Ranking antibody Fv mutants against the Rrp4 S1 domain

The target is the S1 motif domain of exosome complex component Rrp4 from Methanothermus fervidus.

Target sequence: NDSVIGKVVDVKFARWIVDIRSPYSAILPVSEVIDKGKKNLEEIFGIGDTLFLKIIEVDEVKKVKLGLH

Starting Fv, numbered sequentially along each chain: VH: EVQLVQSGAEVKKPGESLKISCKGSGYNFANNDIGWVRQMPGKGLEWMGIIHPGFSLIRYSPSFQGQVTISADKSITTAYLQWSSLKASDTAMYYCARTYNDLSPYYDHWGQGTLVTVSS VL: DIVMTQTPLSSPVTLGQPASISCRSSQSLNLRIRPGGLYWLQQRPGQPPRLLIYEASKRLSGVPDRFSGSGAGTDFTLKISRVEAEDVGVYYCMQDSKSPDTFGGGTKVEIK

A model of the two together, with the target as the first chain:
Amino acid sequence: NDSVIGKVVDVKFARWIVDIRSPYSAILPVSEVIDKGKKNLEEIFGIGDTLFLKIIEVDEVKKVKLGLH
Amino acid sequence: EVQLVQSGAEVKKPGESLKISCKGSGYNFANNDIGWVRQMPGKGLEWMGIIHPGFSLIRYSPSFQGQVTISADKSITTAYLQWSSLKASDTAMYYCARTYNDLSPYYDHWGQGTLVTVSS
Amino acid sequence: DIVMTQTPLSSPVTLGQPASISCRSSQSLNLRIRPGGLYWLQQRPGQPPRLLIYEASKRLSGVPDRFSGSGAGTDFTLKISRVEAEDVGVYYCMQDSKSPDTFGGGTKVEIK
Repeated sequence: NDSVIGKVVDVKFARWIVDIRSPYSAILPVSEVIDKGKKNLEEIFGIGDTLFLKIIEVDEVKKVKLGLH
Repeated sequence: EVQLVQSGAEVKKPGESLKISCKGSGYNFANNDIGWVRQMPGKGLEWMGIIHPGFSLIRYSPSFQGQVTISADKSITTAYLQWSSLKASDTAMYYCARTYNDLSPYYDHWGQGTLVTVSS
Repeated sequence: DIVMTQTPLSSPVTLGQPASISCRSSQSLNLRIRPGGLYWLQQRPGQPPRLLIYEASKRLSGVPDRFSGSGAGTDFTLKISRVEAEDVGVYYCMQDSKSPDTFGGGTKVEIK
């Protein structure tokens, strides 16, 4: 329901780290992006890409799980 | 209730093959990474590599690339580490550990270890 | 590869006294928007490693509050405010900021 604009700042194993202009850590996991393997995550979204994303979950330690619409 | 249960200790000779296992339970195995860590006798910890079972994504430490094979079988929630030809220098304790993929802390659960002894 | 240097190698401590363990990385571990991926692990004799601290300073649930982590960039510290007999073991720092993951050489905490 909640949407955010974020910028990819790092590409980790099986996830993207996204800056959502917040003190919260924001992560876009590969499971929310594709349903089968692709070895080079940078070819999907790279550092500097701006994405329109959905907030799926926020935990007690201010970590944010993101997803696609 | 998260558990990682590894296969039992192995005594092998140089040149033999070996596949050891790490069975995960109590969590979504496919969505959580499994890392492998080596500890040689009396030494510290060495990262060997990591697998995301759901997408079959694998990354090896450069020190272990081509030396071992990491794999997983989602249907039985099991990750594997295997050698095609063991060397005496492969004698070590091998741990699997669950890493976070979503919100879990990294390396938050560890298997009990599998001791591999390779001697002529 | 990022080299993690731990000091001291051995820390004999009287029961109830504090212990302090240092970890220095060869490169900054910070991400632009949060502290770097710095972890502290405990390995008791004969046991697998156990996570104590993640993100430099956050205690895993169930870890006693006598353990605290601090630091940023290249310099990190694990402190045990009052060492208990169960704290004997080897402590490792670890980073996941840049592949491959790398560990410090370990610090043995023992009761003198």

The target-binder complexes here are modelled, and every binding outcome is a prediction drawn from them rather than a measurement.

Light I33V performs about the same as the starting design in silico. Valine touches target V9 and D19 just as isoleucine does, so the extra carbon seems to add little. The starting sequence remains the working design.

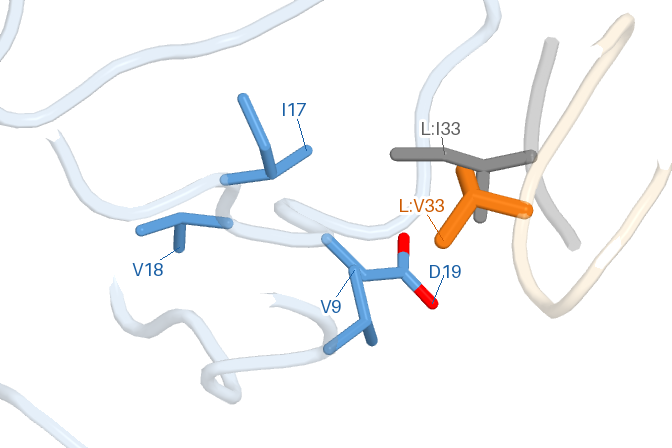
Light I33V, with the old side chain in gray, the new one in orange and target V9, I17, V18 and D19 in blue. Only one of the repeated predictions is pictured each time, with dashes for its possible hydrogen bonds; the text counts only contacts that most of the models share.

With light R32I, the modelled interface is no better or worse, and the change is dropped. Arginine and isoleucine both rest against target V9, which suggests that this contact does not need a positive charge.

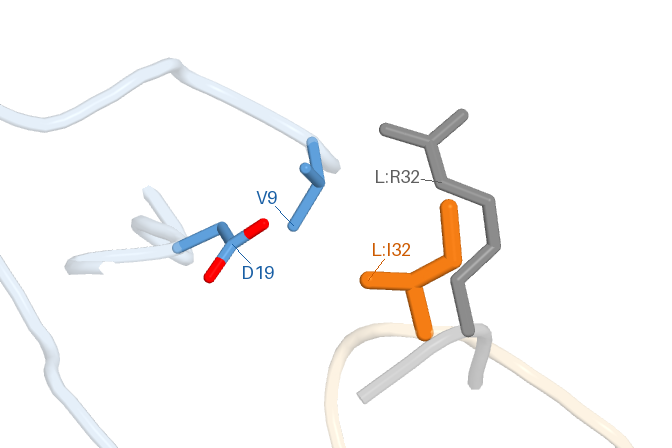
Light R32I beside target V9 and D19.

Heavy D33W is expected to be a weaker binder. The aspartate in CDR-H1 sits against target F13, whereas the tryptophan mutant cannot be placed reliably. The large ring may not fit there, though without a dependable structure that is a guess.

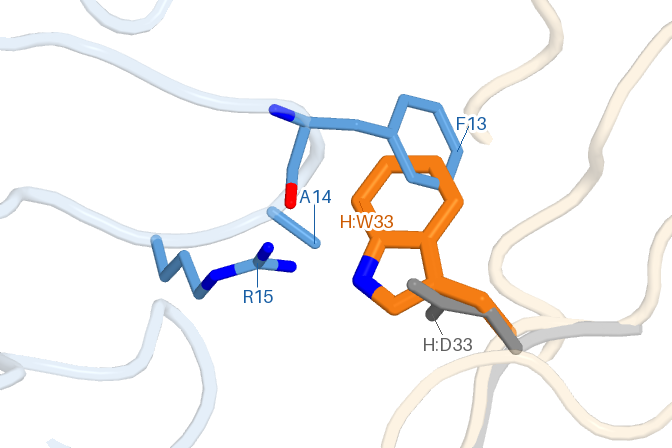
Heavy D33W laid onto the earlier design's pose, with target F13, A14 and R15.

Light R32V comes out level with the working design in silico. Valine keeps the contact with target V9, again suggesting a tolerant position. Light Y54 picks up target V61 elsewhere, to no clear benefit, so the arginine stays.

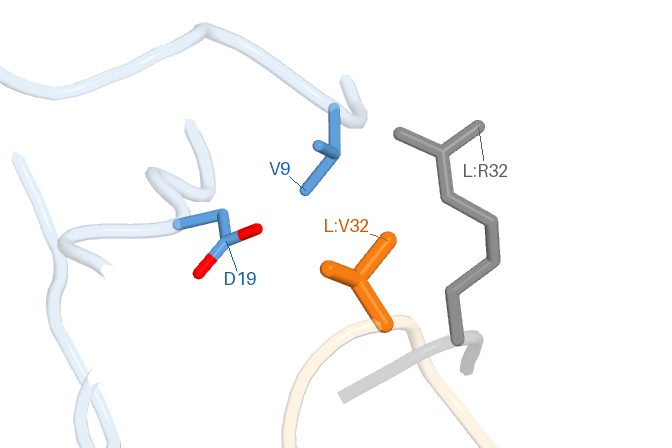
Light R32V with target V9 and D19.

Predicted binding is essentially unchanged by light I33H, which is not kept. Histidine stays against target V9 but loses target D19, while heavy D33 gains a salt bridge to target R15. These shifts may cancel, or each may matter little.

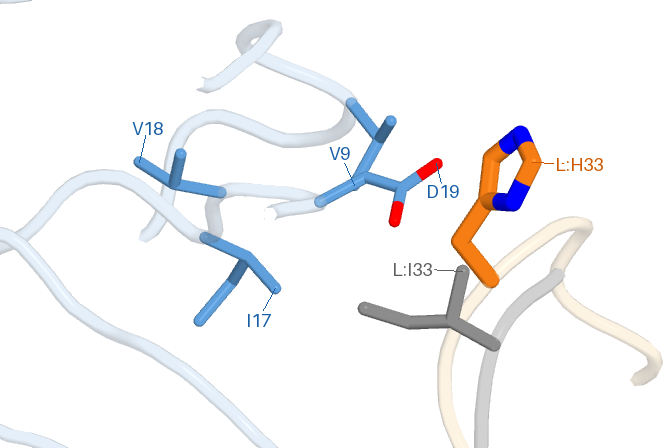
Light I33H near target V9, I17, V18 and D19.

Heavy D102E outperforms the working design in silico by a wide margin and takes its place. The aspartate in CDR-H3 already forms a salt bridge with target K65. Glutamate, one methylene longer, keeps that bridge while also lying against target P29 and hydrogen bonding to target S31. The added reach probably lets one acid serve both polar partners. Elsewhere, heavy L103 gains target I27, light R34 forms a salt bridge with target D10, and light R32 leaves target V9, so some of the benefit may come from a broader resettling.

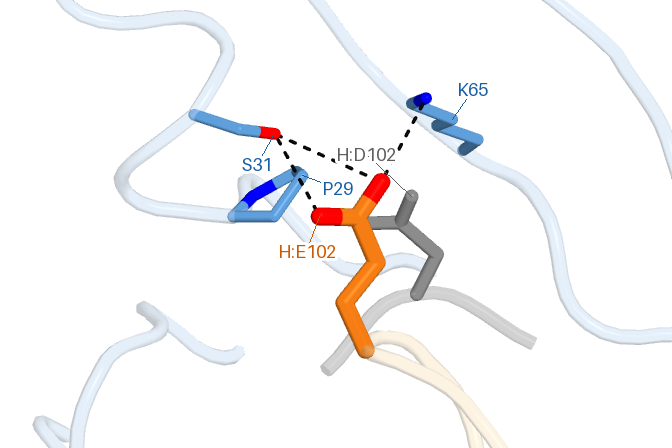
Heavy D102E with target P29, S31 and K65.

Heavy S56Y is expected to bind about as well as the new working design, and serine is retained. The serine in CDR-H2 makes a backbone hydrogen bond to target K39, while tyrosine finds no lasting partner. That bond apparently contributes little.

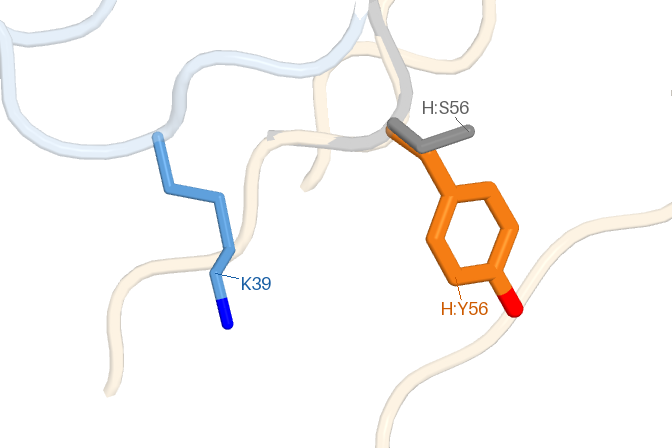
Heavy S56Y and target K39.

The modelled interface deteriorates sharply with heavy I50T. Isoleucine lies against target F13, and the threonine mutant yields no trustworthy binding arrangement. A shorter, more polar side chain is plausibly a poor partner for that phenyl ring.

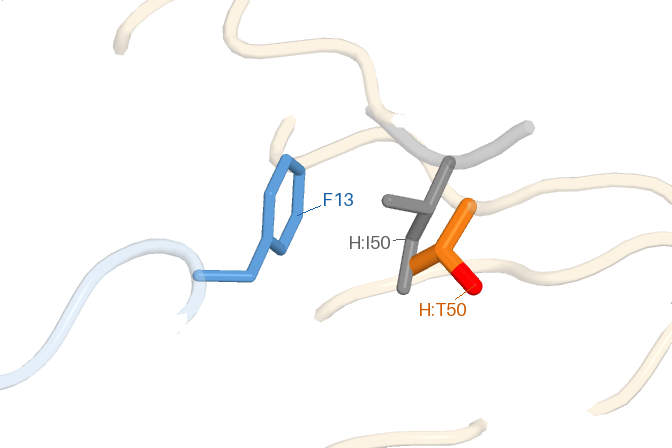
Heavy I50T and target F13.

Light P35Y is expected to be a stronger binder, and it joins heavy D102E in the working design. The proline in CDR-L1 only grazes target S25 and K63, whereas tyrosine settles against target I17. Covering this hydrophobic strand residue with a ring is a likely source of the gain, although removing proline may also free the loop. Meanwhile, heavy Y100 gains contact with target E60 and V61, heavy N101 hydrogen bonds to target D59, and light R34 loses its close packing with target D10.

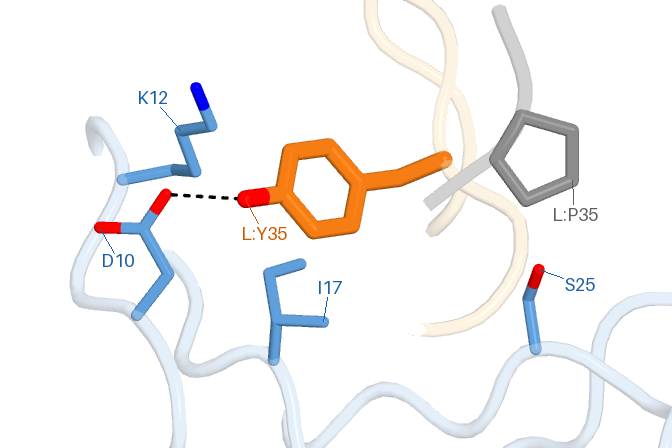
Light P35Y among target D10, K12, I17 and S25.

Heavy L57Y underperforms in silico. Leucine in CDR-H2 covers a nonpolar patch made of target F13, A14 and V30. Tyrosine gives up target A14, reaches target L41 and hydrogen bonds to the backbone of target K38, while heavy Y100 loses target V61. The leucine's fit seems to be worth more than these new contacts.

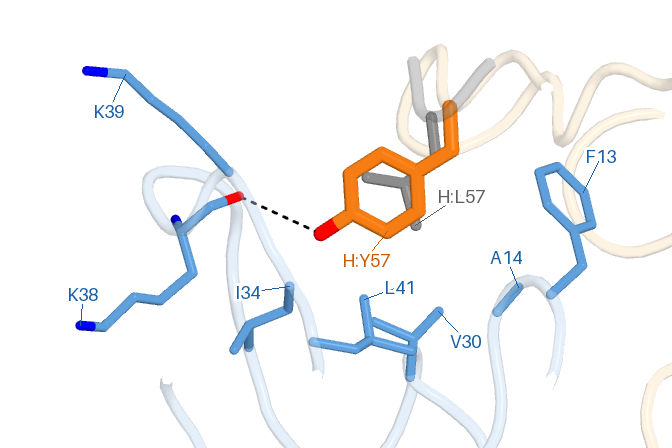
Heavy L57Y with target F13, A14, V30, K38 and L41.

Heavy L57P is expected to be a much weaker binder, so leucine stays. Proline still touches target F13 but no longer reaches target A14 or V30. It probably leaves much of the patch uncovered, and its restricted backbone may also strain the loop.

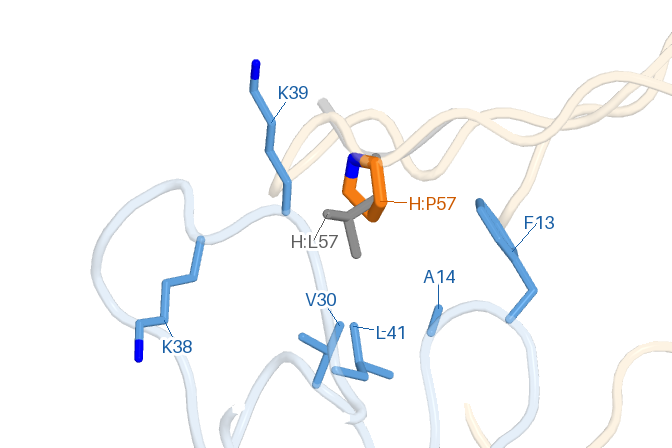
Heavy L57P near target F13, A14 and V30.

With heavy Y100A, the modelled interface deteriorates. The CDR-H3 tyrosine hydrogen bonds to target E60 and leans on both that residue and target V61. Alanine holds no consistent contact, presumably because it is too short. A close approach of like charges, light K58 and target K63, also disappears, but any relief is evidently insufficient.

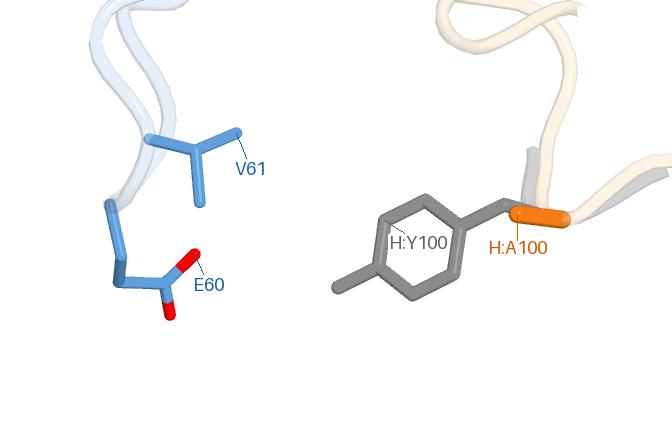
Heavy Y100A beside target E60 and V61.

Heavy I50W badly underperforms the working design in silico. Tryptophan touches target F13 just as isoleucine does, and heavy Y100 loses target V61, which hardly explains so large a drop. Since threonine also fares badly here, the position probably needs a hydrophobic side chain of about isoleucine's size and shape.

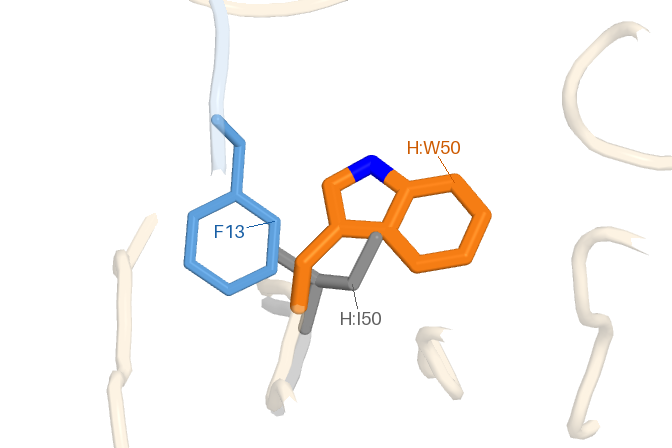
Heavy I50W next to target F13.

Weaker binding is predicted for light E55Y. The glutamate in CDR-L2 forms a salt bridge with target K63. Tyrosine hydrogen bonds to that lysine and touches target V61, but cannot pair with the charge. Heavy Y100 also loses its packing against target E60 and V61, and heavy N101 its bond to target D59, so the cost may combine the missing bridge with a disturbed CDR-H3.

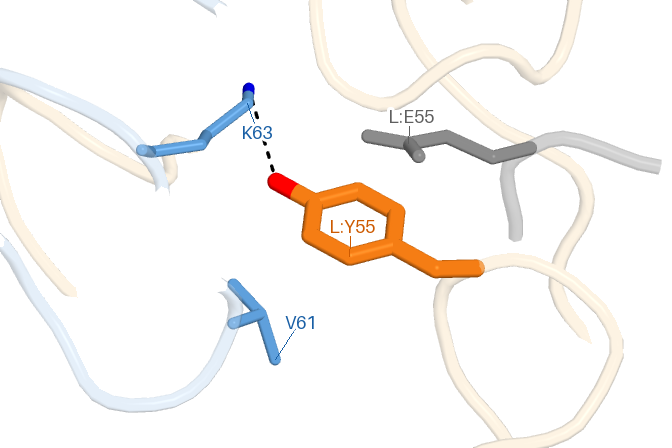
Light E55Y with target V61 and K63.

The heavy L103W mutant underperforms in silico. Leucine in CDR-H3 nestles among target I27, P29, D59, K63 and K65. Tryptophan loses target P29, adds target E57 and V64, and hydrogen bonds to target D59 and the backbone of target K63. Heavy S104 and light Y54 gain contacts too. The richer set of contacts does not account for the result, though crowding is one possibility.

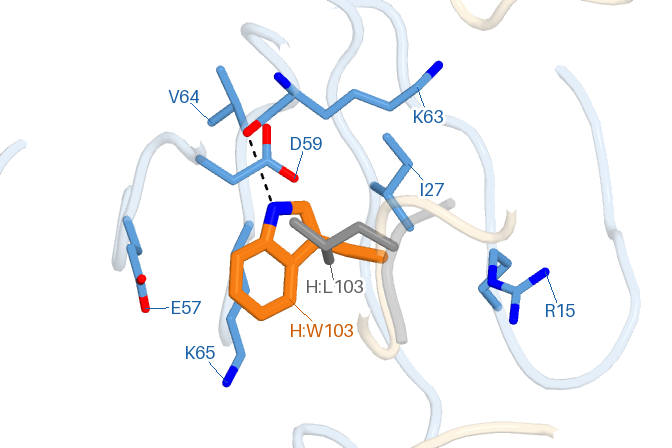
Heavy L103W among target I27, E57, D59, K63, V64 and K65.

The modelled interface improves with light S97D, which is carried into the working design. Serine in CDR-L3 makes a backbone hydrogen bond to target K12, and aspartate keeps it while adding a salt bridge to the same lysine. That pairing seems to outweigh having the like charge of target D10 nearby. Light D96 loses its own backbone bond to target K12, while new hydrogen bonds link light R34 to the backbone of target P23 and light Y35 to target R15.

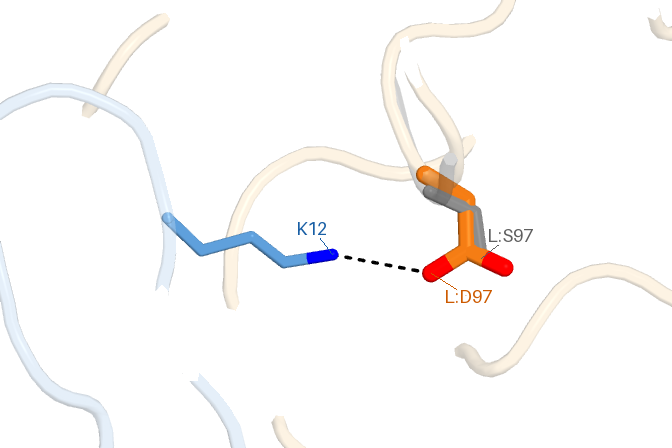
Light S97D and target K12.

Heavy R59Y is expected to bind more weakly than this working design. Both side chains touch target F13, so the local contact does not explain the difference. The losses appear in CDR-L1, where light R34 gives up hydrogen bonds to target P23 and S25 and light Y35 comes away from target K12. The change may shift how the whole Fv sits.

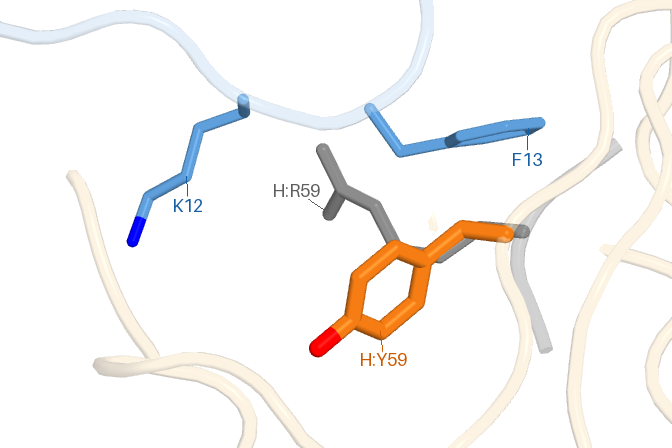
Heavy R59Y with target K12 and F13.

Heavy L103W, now tried with light S97D present, again underperforms in silico. Tryptophan retains leucine's contacts with target I27, D59, K63 and K65, and adds target E57 plus hydrogen bonds involving backbone atoms with target R15 and K63. Heavy S104, heavy Y106 and light R34 also gain contacts. None of this explains the drop, but the repeat suggests that leucine's size suits the site better.

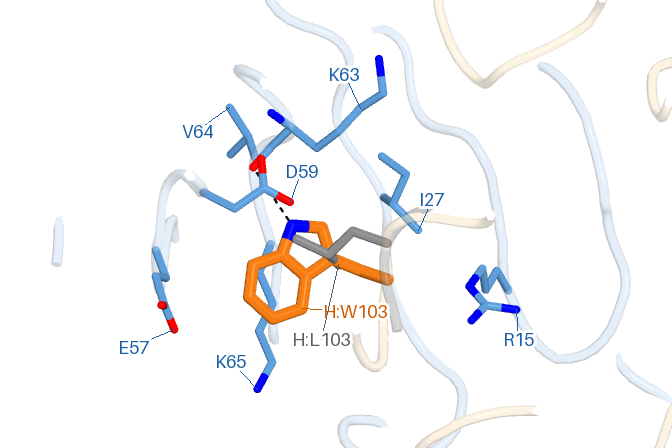
Heavy L103W with target R15, I27, E57, D59, K63 and K65.

The best design overall is heavy D102E + light P35Y + light S97D. It far outperforms the start in silico, and its interface is modelled with confidence.

Final sequence: VH: EVQLVQSGAEVKKPGESLKISCKGSGYNFANNDIGWVRQMPGKGLEWMGIIHPGFSLIRYSPSFQGQVTISADKSITTAYLQWSSLKASDTAMYYCARTYNELSPYYDHWGQGTLVTVSS VL: DIVMTQTPLSSPVTLGQPASISCRSSQSLNLRIRYGGLYWLQQRPGQPPRLLIYEASKRLSGVPDRFSGSGAGTDFTLKISRVEAEDVGVYYCMQDDKSPDTFGGGTKVEIK

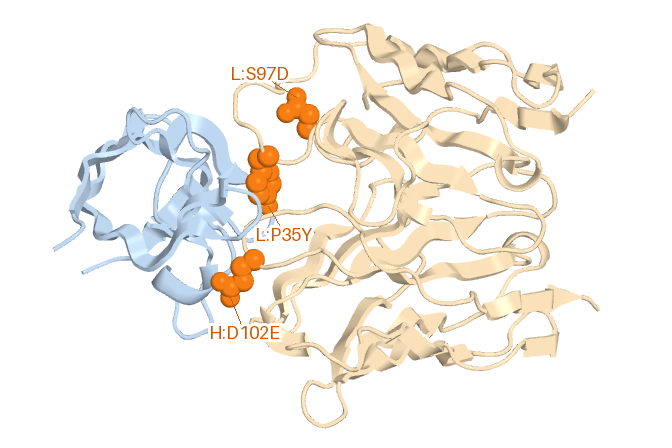
The final complex, with the target in pale blue, the binder in pale orange and the side chains from heavy D102E + light P35Y + light S97D as orange spheres.

Against this target, the predictions favor a close fit around target F13, A14 and V30. Heavy D33, I50, H52, L57 and R59 surround the phenylalanine, with heavy F55 covering the adjoining stretch from target V30. Medium-sized aliphatic side chains do best among those tried at heavy 50 and 57, and likewise at heavy 103, beside target I27. Tyrosine is favored at light 35, over target I17, and at heavy 100, against target E60 and V61.

The predictions also favor acids facing the target's lysines: glutamate at heavy 102 for target K65, long enough to reach target S31 as well, glutamate at light 55 for target K63, and aspartate at light 97 for target K12. Light 32, light 33 and heavy 56 are indifferent to the changes tried. The models argue against shrinking heavy I50 or Y100, putting proline at heavy 57, or placing large aromatics at heavy 33, 50, 57, 59 or 103 or at light 55, even where the ring adds contacts.